The target is a four-helix bundle copper-binding protein.

Target sequence: MINTEFSKCISACTNCSLICTECATSCLKEKDLEMMRECIQRCLECADICQLCVRMQQHNSPFLKEICELCAKICEYCAEECEKHSHDHCKKCAEACRQCAEECRKIAM

Starting minibinder sequence: QYTFKQFKKNTLEIINLLKLMKKDGMDDKLYQFYKKLGLKVVLNLFYHFYMSKIESGDDSEDDNRKAPKLLKKVKKFFFN

Structure prediction before any mutation:
Amino acid sequence: MINTEFSKCISACTNCSLICTECATSCLKEKDLEMMRECIQRCLECADICQLCVRMQQHNSPFLKEICELCAKICEYCAEECEKHSHDHCKKCAEACRQCAEECRKIAM
Amino acid sequence: QYTFKQFKKNTLEIINLLKLMKKDGMDDKLYQFYKKLGLKVVLNLFYHFYMSKIESGDDSEDDNRKAPKLLKKVKKFFFN
Repeated sequence: MINTEFSKCISACTNCSLICTECATSCLKEKDLEMMRECIQRCLECADICQLCVRMQQHNSPFLKEICELCAKICEYCAEECEKHSHDHCKKCAEACRQCAEECRKIAM
Repeated sequence: QYTFKQFKKNTLEIINLLKLMKKDGMDDKLYQFYKKLGLKVVLNLFYHFYMSKIESGDDSEDDNRKAPKLLKKVKKFFFN
């Protein structure tokens, strides 16, 4: 069963997963990999949970509240790291992660 | 939208970057760490390419022919 809140959350998670994947790609290309290492890890974790969250919402999983709570926490965790960096791809990723976390928390309520 | 050109370009760049890390003598434990992260990025890039293709209905025969070749290179490099 899909409703308007699910549609917004699915859209936000799909977008966040792509943006986090692109951010991790850009981080790997930066000269200072040590500086970017935590950001790469968090972006990949965020992309993974966002993809799972989308799939579970599409199937109306009985565990949707729990997965959305976790997704929101992981997105916030990722945004906190991305916000430490001045790179444009990190700023874009942090914004997408915070928007995704907001939508996931609405589902988890 | 994530295209085959974007997927191919970024995938090959990641593979080449990883090869350079090893050639430049990066610590093996650190190299394996970045190789694992690189694989995760490549798999996510493929996922987004595939989902974009399904959503757009694009049935490009050129992409259908070229994607398997790129995936064979990914398999060889990461999983040999």

All structures and outcomes here come from computational prediction, and none has been measured at the bench.

Engineered into the starting design, I14T/V41M is predicted to tighten binding greatly. Val41, on the binder's second helix, rests against target Thr25, Leu28 and Leu44; methionine keeps these contacts and also reaches Ala24. On the first helix, Ile14 lies against target Thr25, whereas Thr14 only grazes Thr25 and Leu28. The longer, flexible methionine plausibly fills a largely nonpolar patch better, although the two mutations are not tested separately. This variant becomes the parent, the design on which further mutations are made.

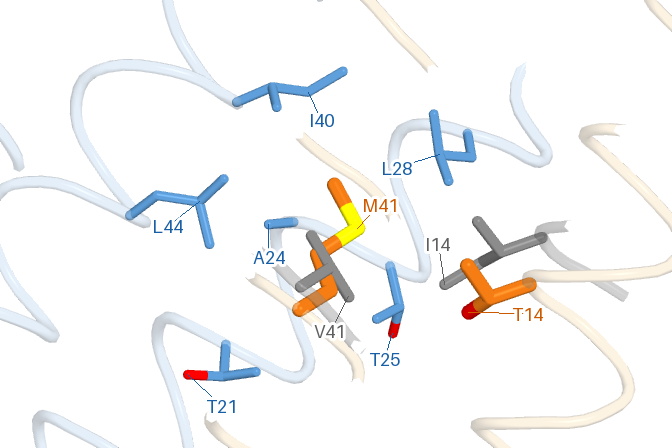
V41M and I14T near target Ala24, Thr25, Leu28 and Leu44, with old side chains in gray, new ones in orange and target residues in blue. Each close-up shows one of several predicted models, with close polar atoms joined by dashes; the discussion ignores those that don't recur across predictions.

If the parent undergoes M41D, its complex with the target is expected to form far less readily. Met41 sits among target Ala24, Thr25, Leu28 and Leu44, but with aspartate the binder cannot be placed reliably. Burying a short, charged side chain there would probably cost both packing and hydration.

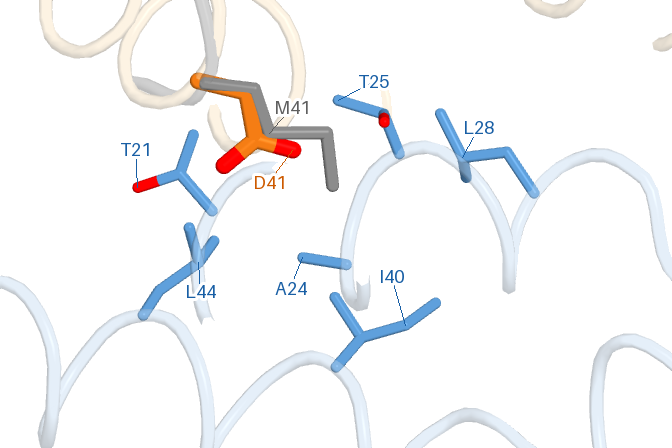
M41D, laid onto the parent's pose, beside target Ala24, Thr25, Leu28 and Leu44.

The modelled complex with the binder bearing D28E/K29D is likely much looser than with the parent. Neither Asp28 nor Lys29 of the binder's second helix makes a lasting target contact, yet the variant has no dependable binding mode. The charge at position 29 is reversed, but the contacts do not explain the loss.

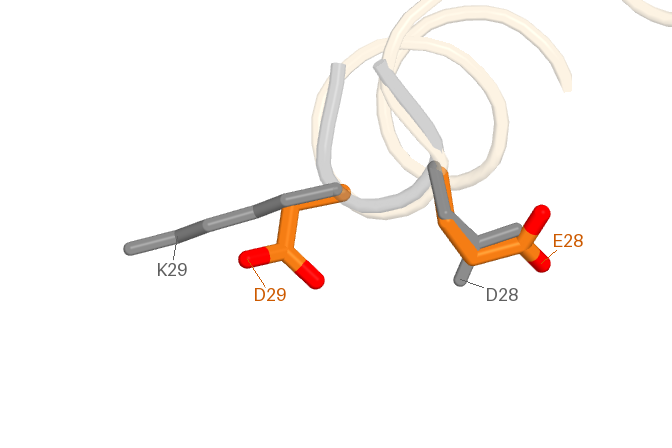
D28E and K29D, with no target residue close enough to be drawn.

In the L37F/L45G variant, the binder's predicted hold on the target is much weaker. In the parent's second helix, Leu37 meets target Leu44 and Leu45 meets target Thr21; the variant's position on the target is uncertain. Glycine removes a packing side chain and tends to destabilize helices, while phenylalanine may crowd its site. Either could be responsible.

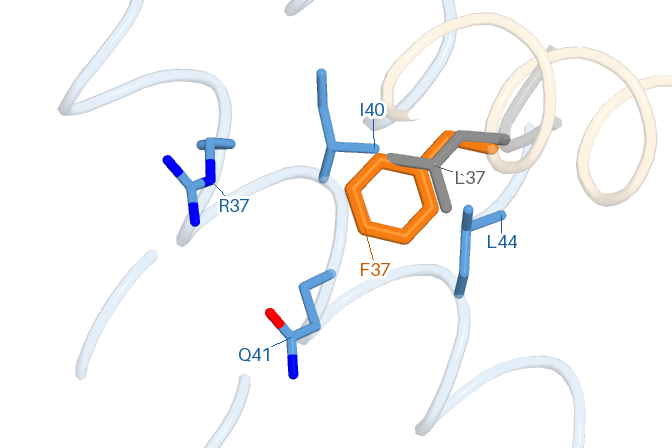
L37F beside target Arg37, Ile40, Gln41 and Leu44.

Benchmarked against the parent, the L17W variant ranks far higher for predicted binding. Leu17, on the first helix, contacts target Leu28 and Lys29, while tryptophan lies against Lys29 alone. Elsewhere, binder Asn10 gains packing and a hydrogen bond with target Thr25, and binder Tyr34 now meets target Leu28. The benefit may therefore come from a shift in the surrounding interface more than from the ring itself. L17W is carried forward.

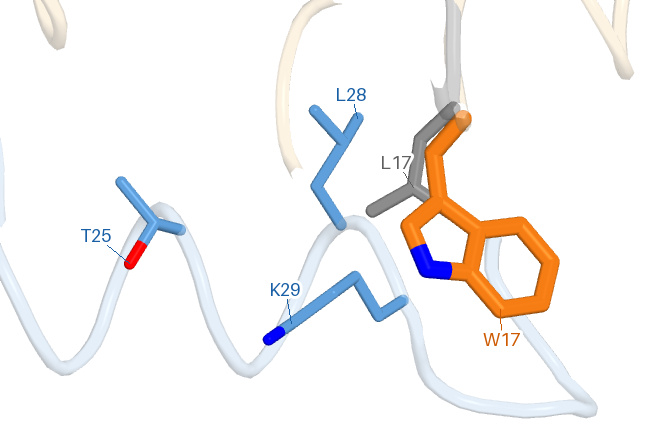
L17W beside target Thr25, Leu28 and Lys29.

Introduced into this new parent, E13D/L18F is predicted to loosen binding sharply. Glu13, on the first helix, forms a salt bridge with target Lys29, which the shorter aspartate scarcely reaches. Binder Phe18 touches target Leu28 as Leu18 did, but binder Met21 loses target Leu28 and Leu33. New contacts from binder Trp17 to target Leu28 and from Tyr34 to target Arg37 apparently do not compensate. Both the shortened acid and the bulkier ring are plausible causes.

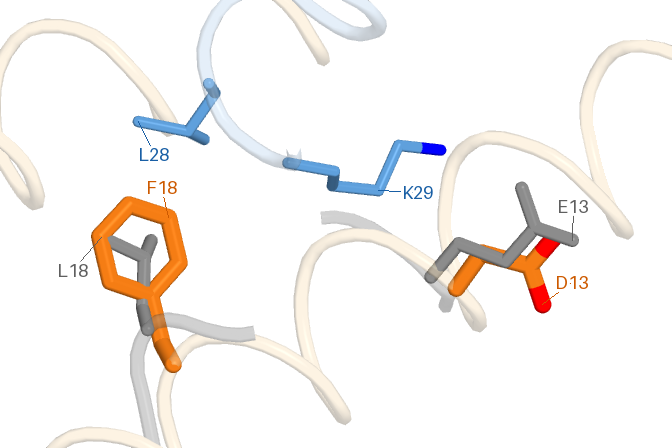
L18F and E13D beside target Leu28 and Lys29.

With M41I, the complex is expected to form much less readily. Isoleucine retains target Ala24, Thr25 and Leu44 but loses Leu28. Binder Met21 also loses target Leu28 and Asn10 leaves target Thr25, although binder Trp17 picks up target Leu28 and Leu33. Hydrophobicity alone seems insufficient: isoleucine, like the original valine, branches near the backbone and probably fits less well than the slender methionine.

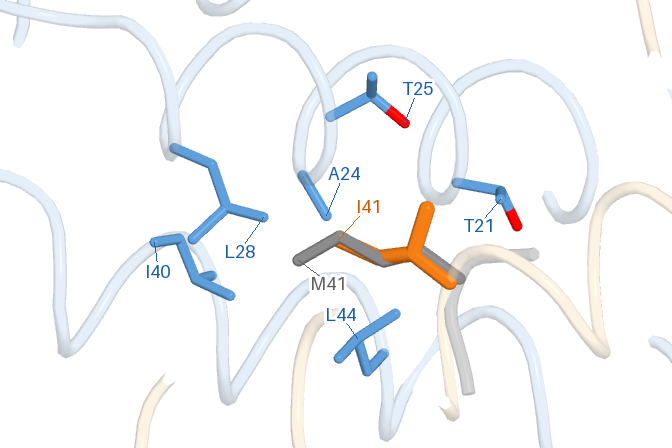
M41I among target Ala24, Thr25, Leu28 and Leu44.

The complex formed by the binder bearing N10H is predicted to be far looser than the parent's. Asn10, on the first helix, touches target Thr25 and hydrogen-bonds to it. With histidine no reliable bound arrangement emerges, perhaps because the larger ring cannot reproduce the small amide's geometry.

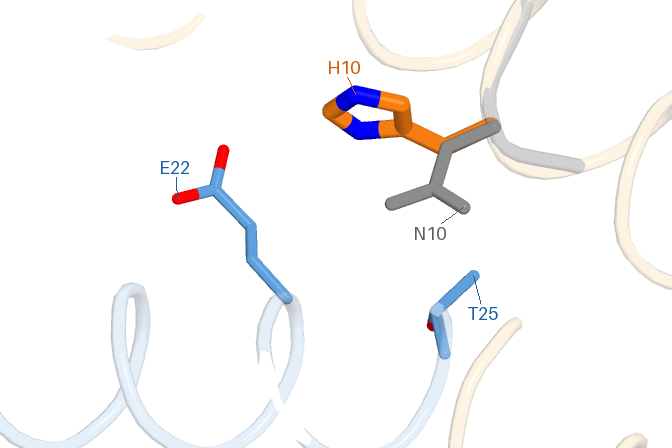
N10H beside target Glu22 and Thr25.

In the F33Y/Y47T variant, the computed hold on the target is far weaker. These positions lie well apart on the second helix, with Phe33 against target Arg37 and Gln41 and Tyr47 against target Gln51. The variant cannot be positioned with confidence. An added hydroxyl at 33 might be hard to accommodate, and threonine at 47 gives up a broad aromatic surface, but their effects cannot be separated.

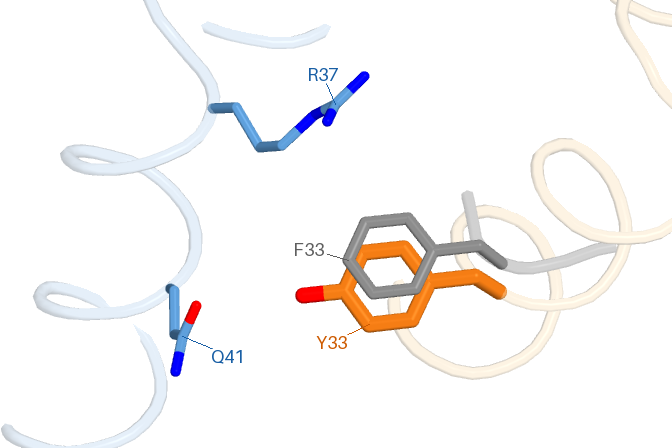
F33Y beside target Arg37 and Gln41.

Compared with the parent, the P68K variant ranks far lower for predicted binding. Pro68, on the binder's third helix, has no persistent contact with the target, yet lysine there leaves the complex poorly defined. An effect on the binder's own fold is possible; the contacts offer no explanation.

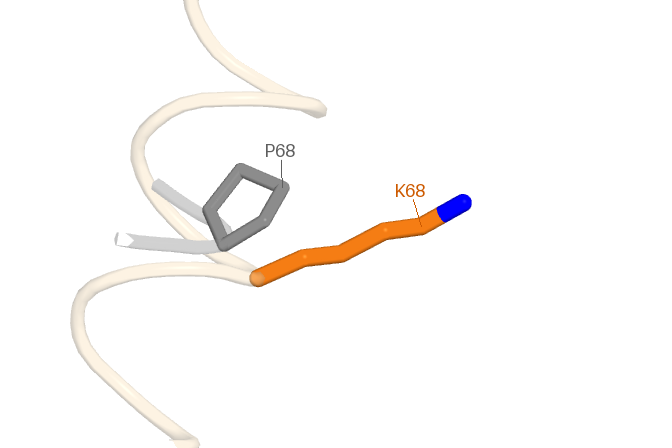
P68K, with no target residue near enough to be shown.

Built into the parent, W17A/F46I tightens predicted binding. Trp17 lies against target Lys29, whereas the small alanine meets target Leu28, and binder Asn10 trades its contacts with target Thr25 for a hydrogen bond to Glu22. Position 46, on the second helix, makes no lasting target contact as either residue. A large ring at 17 thus appears dispensable, though the gain cannot be assigned to either mutation. Both pass into the new parent.

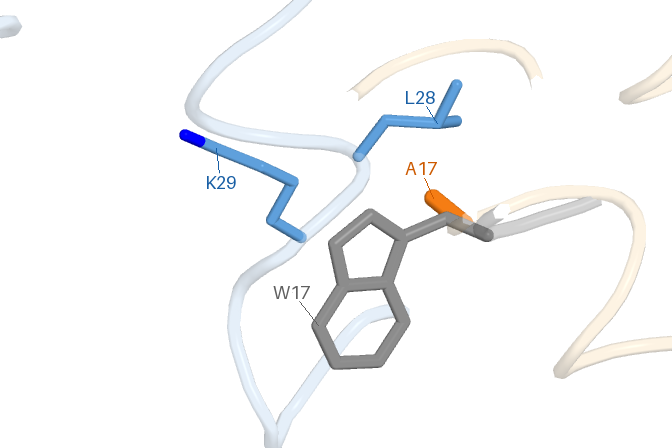
W17A beside target Leu28 and Lys29.

If this parent acquires K40T, the complex is expected to form less readily. Lys40, on the second helix, makes a salt bridge with target Asp48. Threonine is short and neutral and finds no regular partner, and binder Phe33 also loses target Arg37. The missing charge pair is the likely cause.

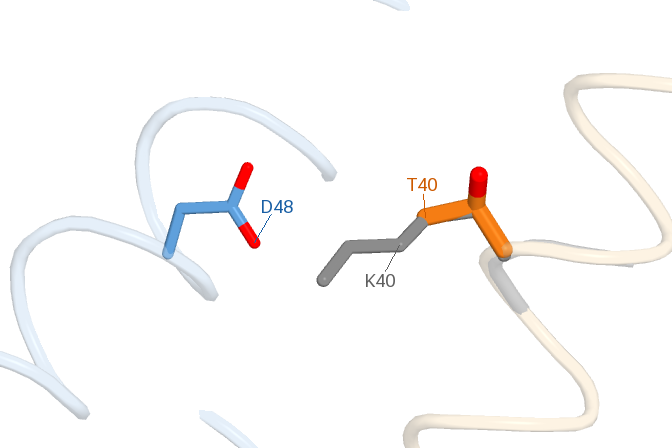
K40T beside target Asp48.

The modelled complex with the binder bearing T14V/H48N is likely much looser than with the parent. Val14 settles against target Thr25 and Leu28, which threonine only brushes, and binder Lys40 gains contact with target Leu44. On the second helix, however, His48 lies against target Ser17 and Leu18 and hydrogen-bonds to Ser17, Gln51 and the Leu18 backbone. Asparagine keeps only the Leu18 packing and the Gln51 bond. The thinning of this network probably outweighs the added packing.

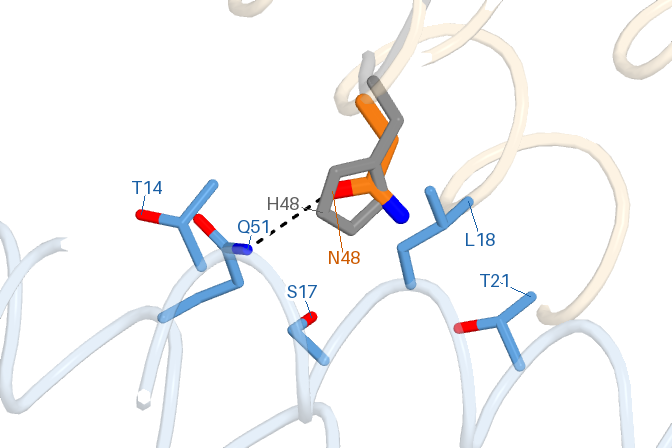
H48N among target Ser17, Leu18, Thr21 and Gln51.

In the Y2V/K40H variant, the binder's predicted grip is much weaker. Tyr2, in a loop of the parent, covers target Leu18, and Lys40 pairs with target Asp48; the variant yields no trustworthy bound structure. Mostly uncharged histidine should replace lysine poorly, consistent with K40T, but the smaller valine may also contribute.

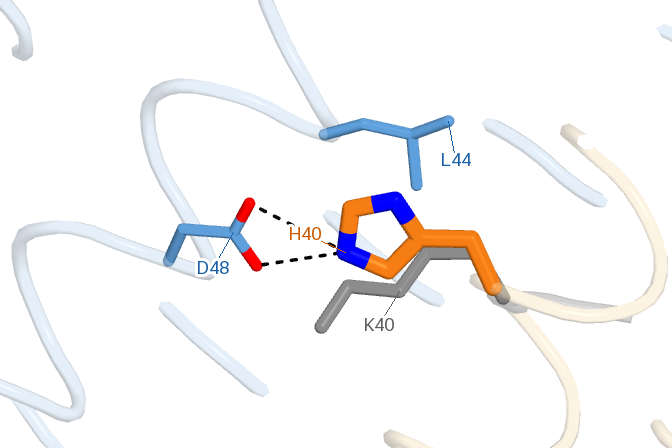
K40H beside target Leu44 and Asp48.

Set against the parent, the M41H variant ranks far lower for computed binding. Methionine packs among target Ala24, Thr25, Leu28 and Leu44, whereas histidine leaves the binder without a well-defined placement. A rigid, polar ring presumably suits this patch less than a flexible nonpolar chain.

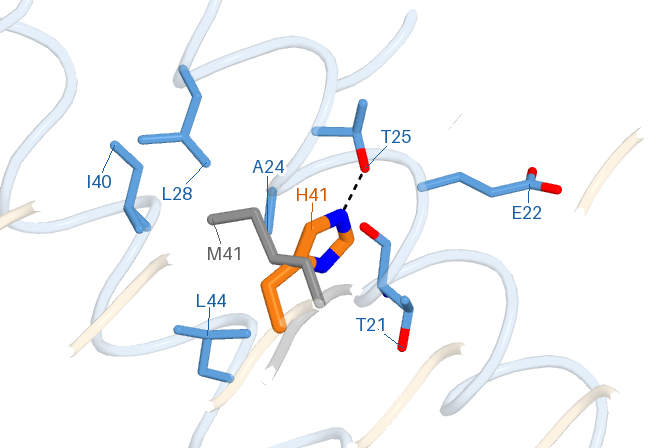
M41H among target Ala24, Thr25, Leu28 and Leu44.

Engineered into the parent, S60D roughly preserves predicted binding. Position 60 lies in a binder loop, and neither serine nor aspartate engages the target consistently, which fits the lack of effect. The mutation is not kept.

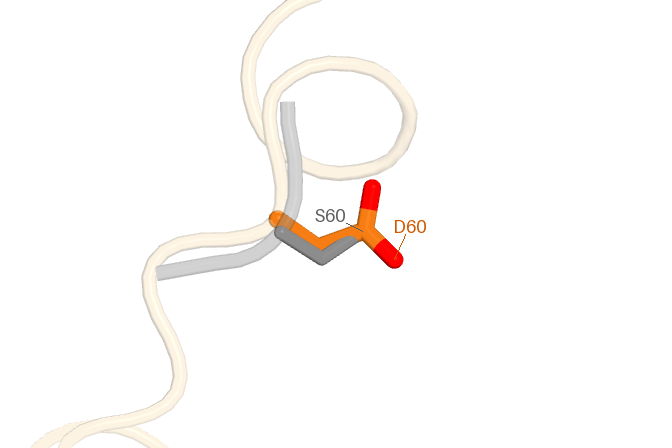
S60D, with no target residue close enough to appear.

The best design overall is the W17A/F46I variant. It differs from the start by I14T/L17A/V41M/F46I, ranks far above it for predicted binding, and has a confidently modelled interface.

Final sequence: QYTFKQFKKNTLETINALKLMKKDGMDDKLYQFYKKLGLKMVLNLIYHFYMSKIESGDDSEDDNRKAPKLLKKVKKFFFN

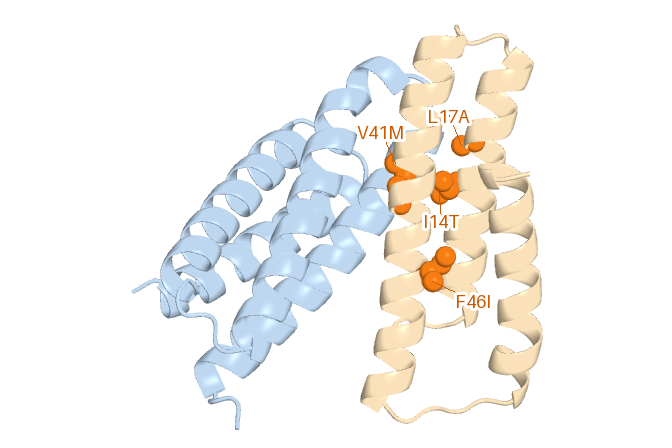
The whole final complex, with the target in pale blue, the binder in pale orange and the side chains that differ from the start as orange spheres.

Against this target, the predictions favor an interface carried mainly by the binder's second helix. The clearest preference is for a long, flexible, nonpolar methionine at 41, against target Ala24, Thr25, Leu28 and Leu44. They also favor lysine at 40, opposite target Asp48, and a small amide at 10, near target Glu22 and Thr25. Position 17, beside target Leu28 and Lys29, appears to accept very different sizes.

Paired mutations suggest, less directly, keeping binder His48 for its hydrogen bonds around target Ser17 and Gln51, and Glu13 for its reach to target Lys29. They likewise support keeping the packing side chains of binder Tyr2, Phe33, Leu37, Leu45 and Tyr47. The predictions disfavor charged, polar or β-branched residues at 41, histidine at 10, and mutations that break either salt bridge. Positions without target contacts also need care, since D28E/K29D and P68K both sharply weaken predicted binding.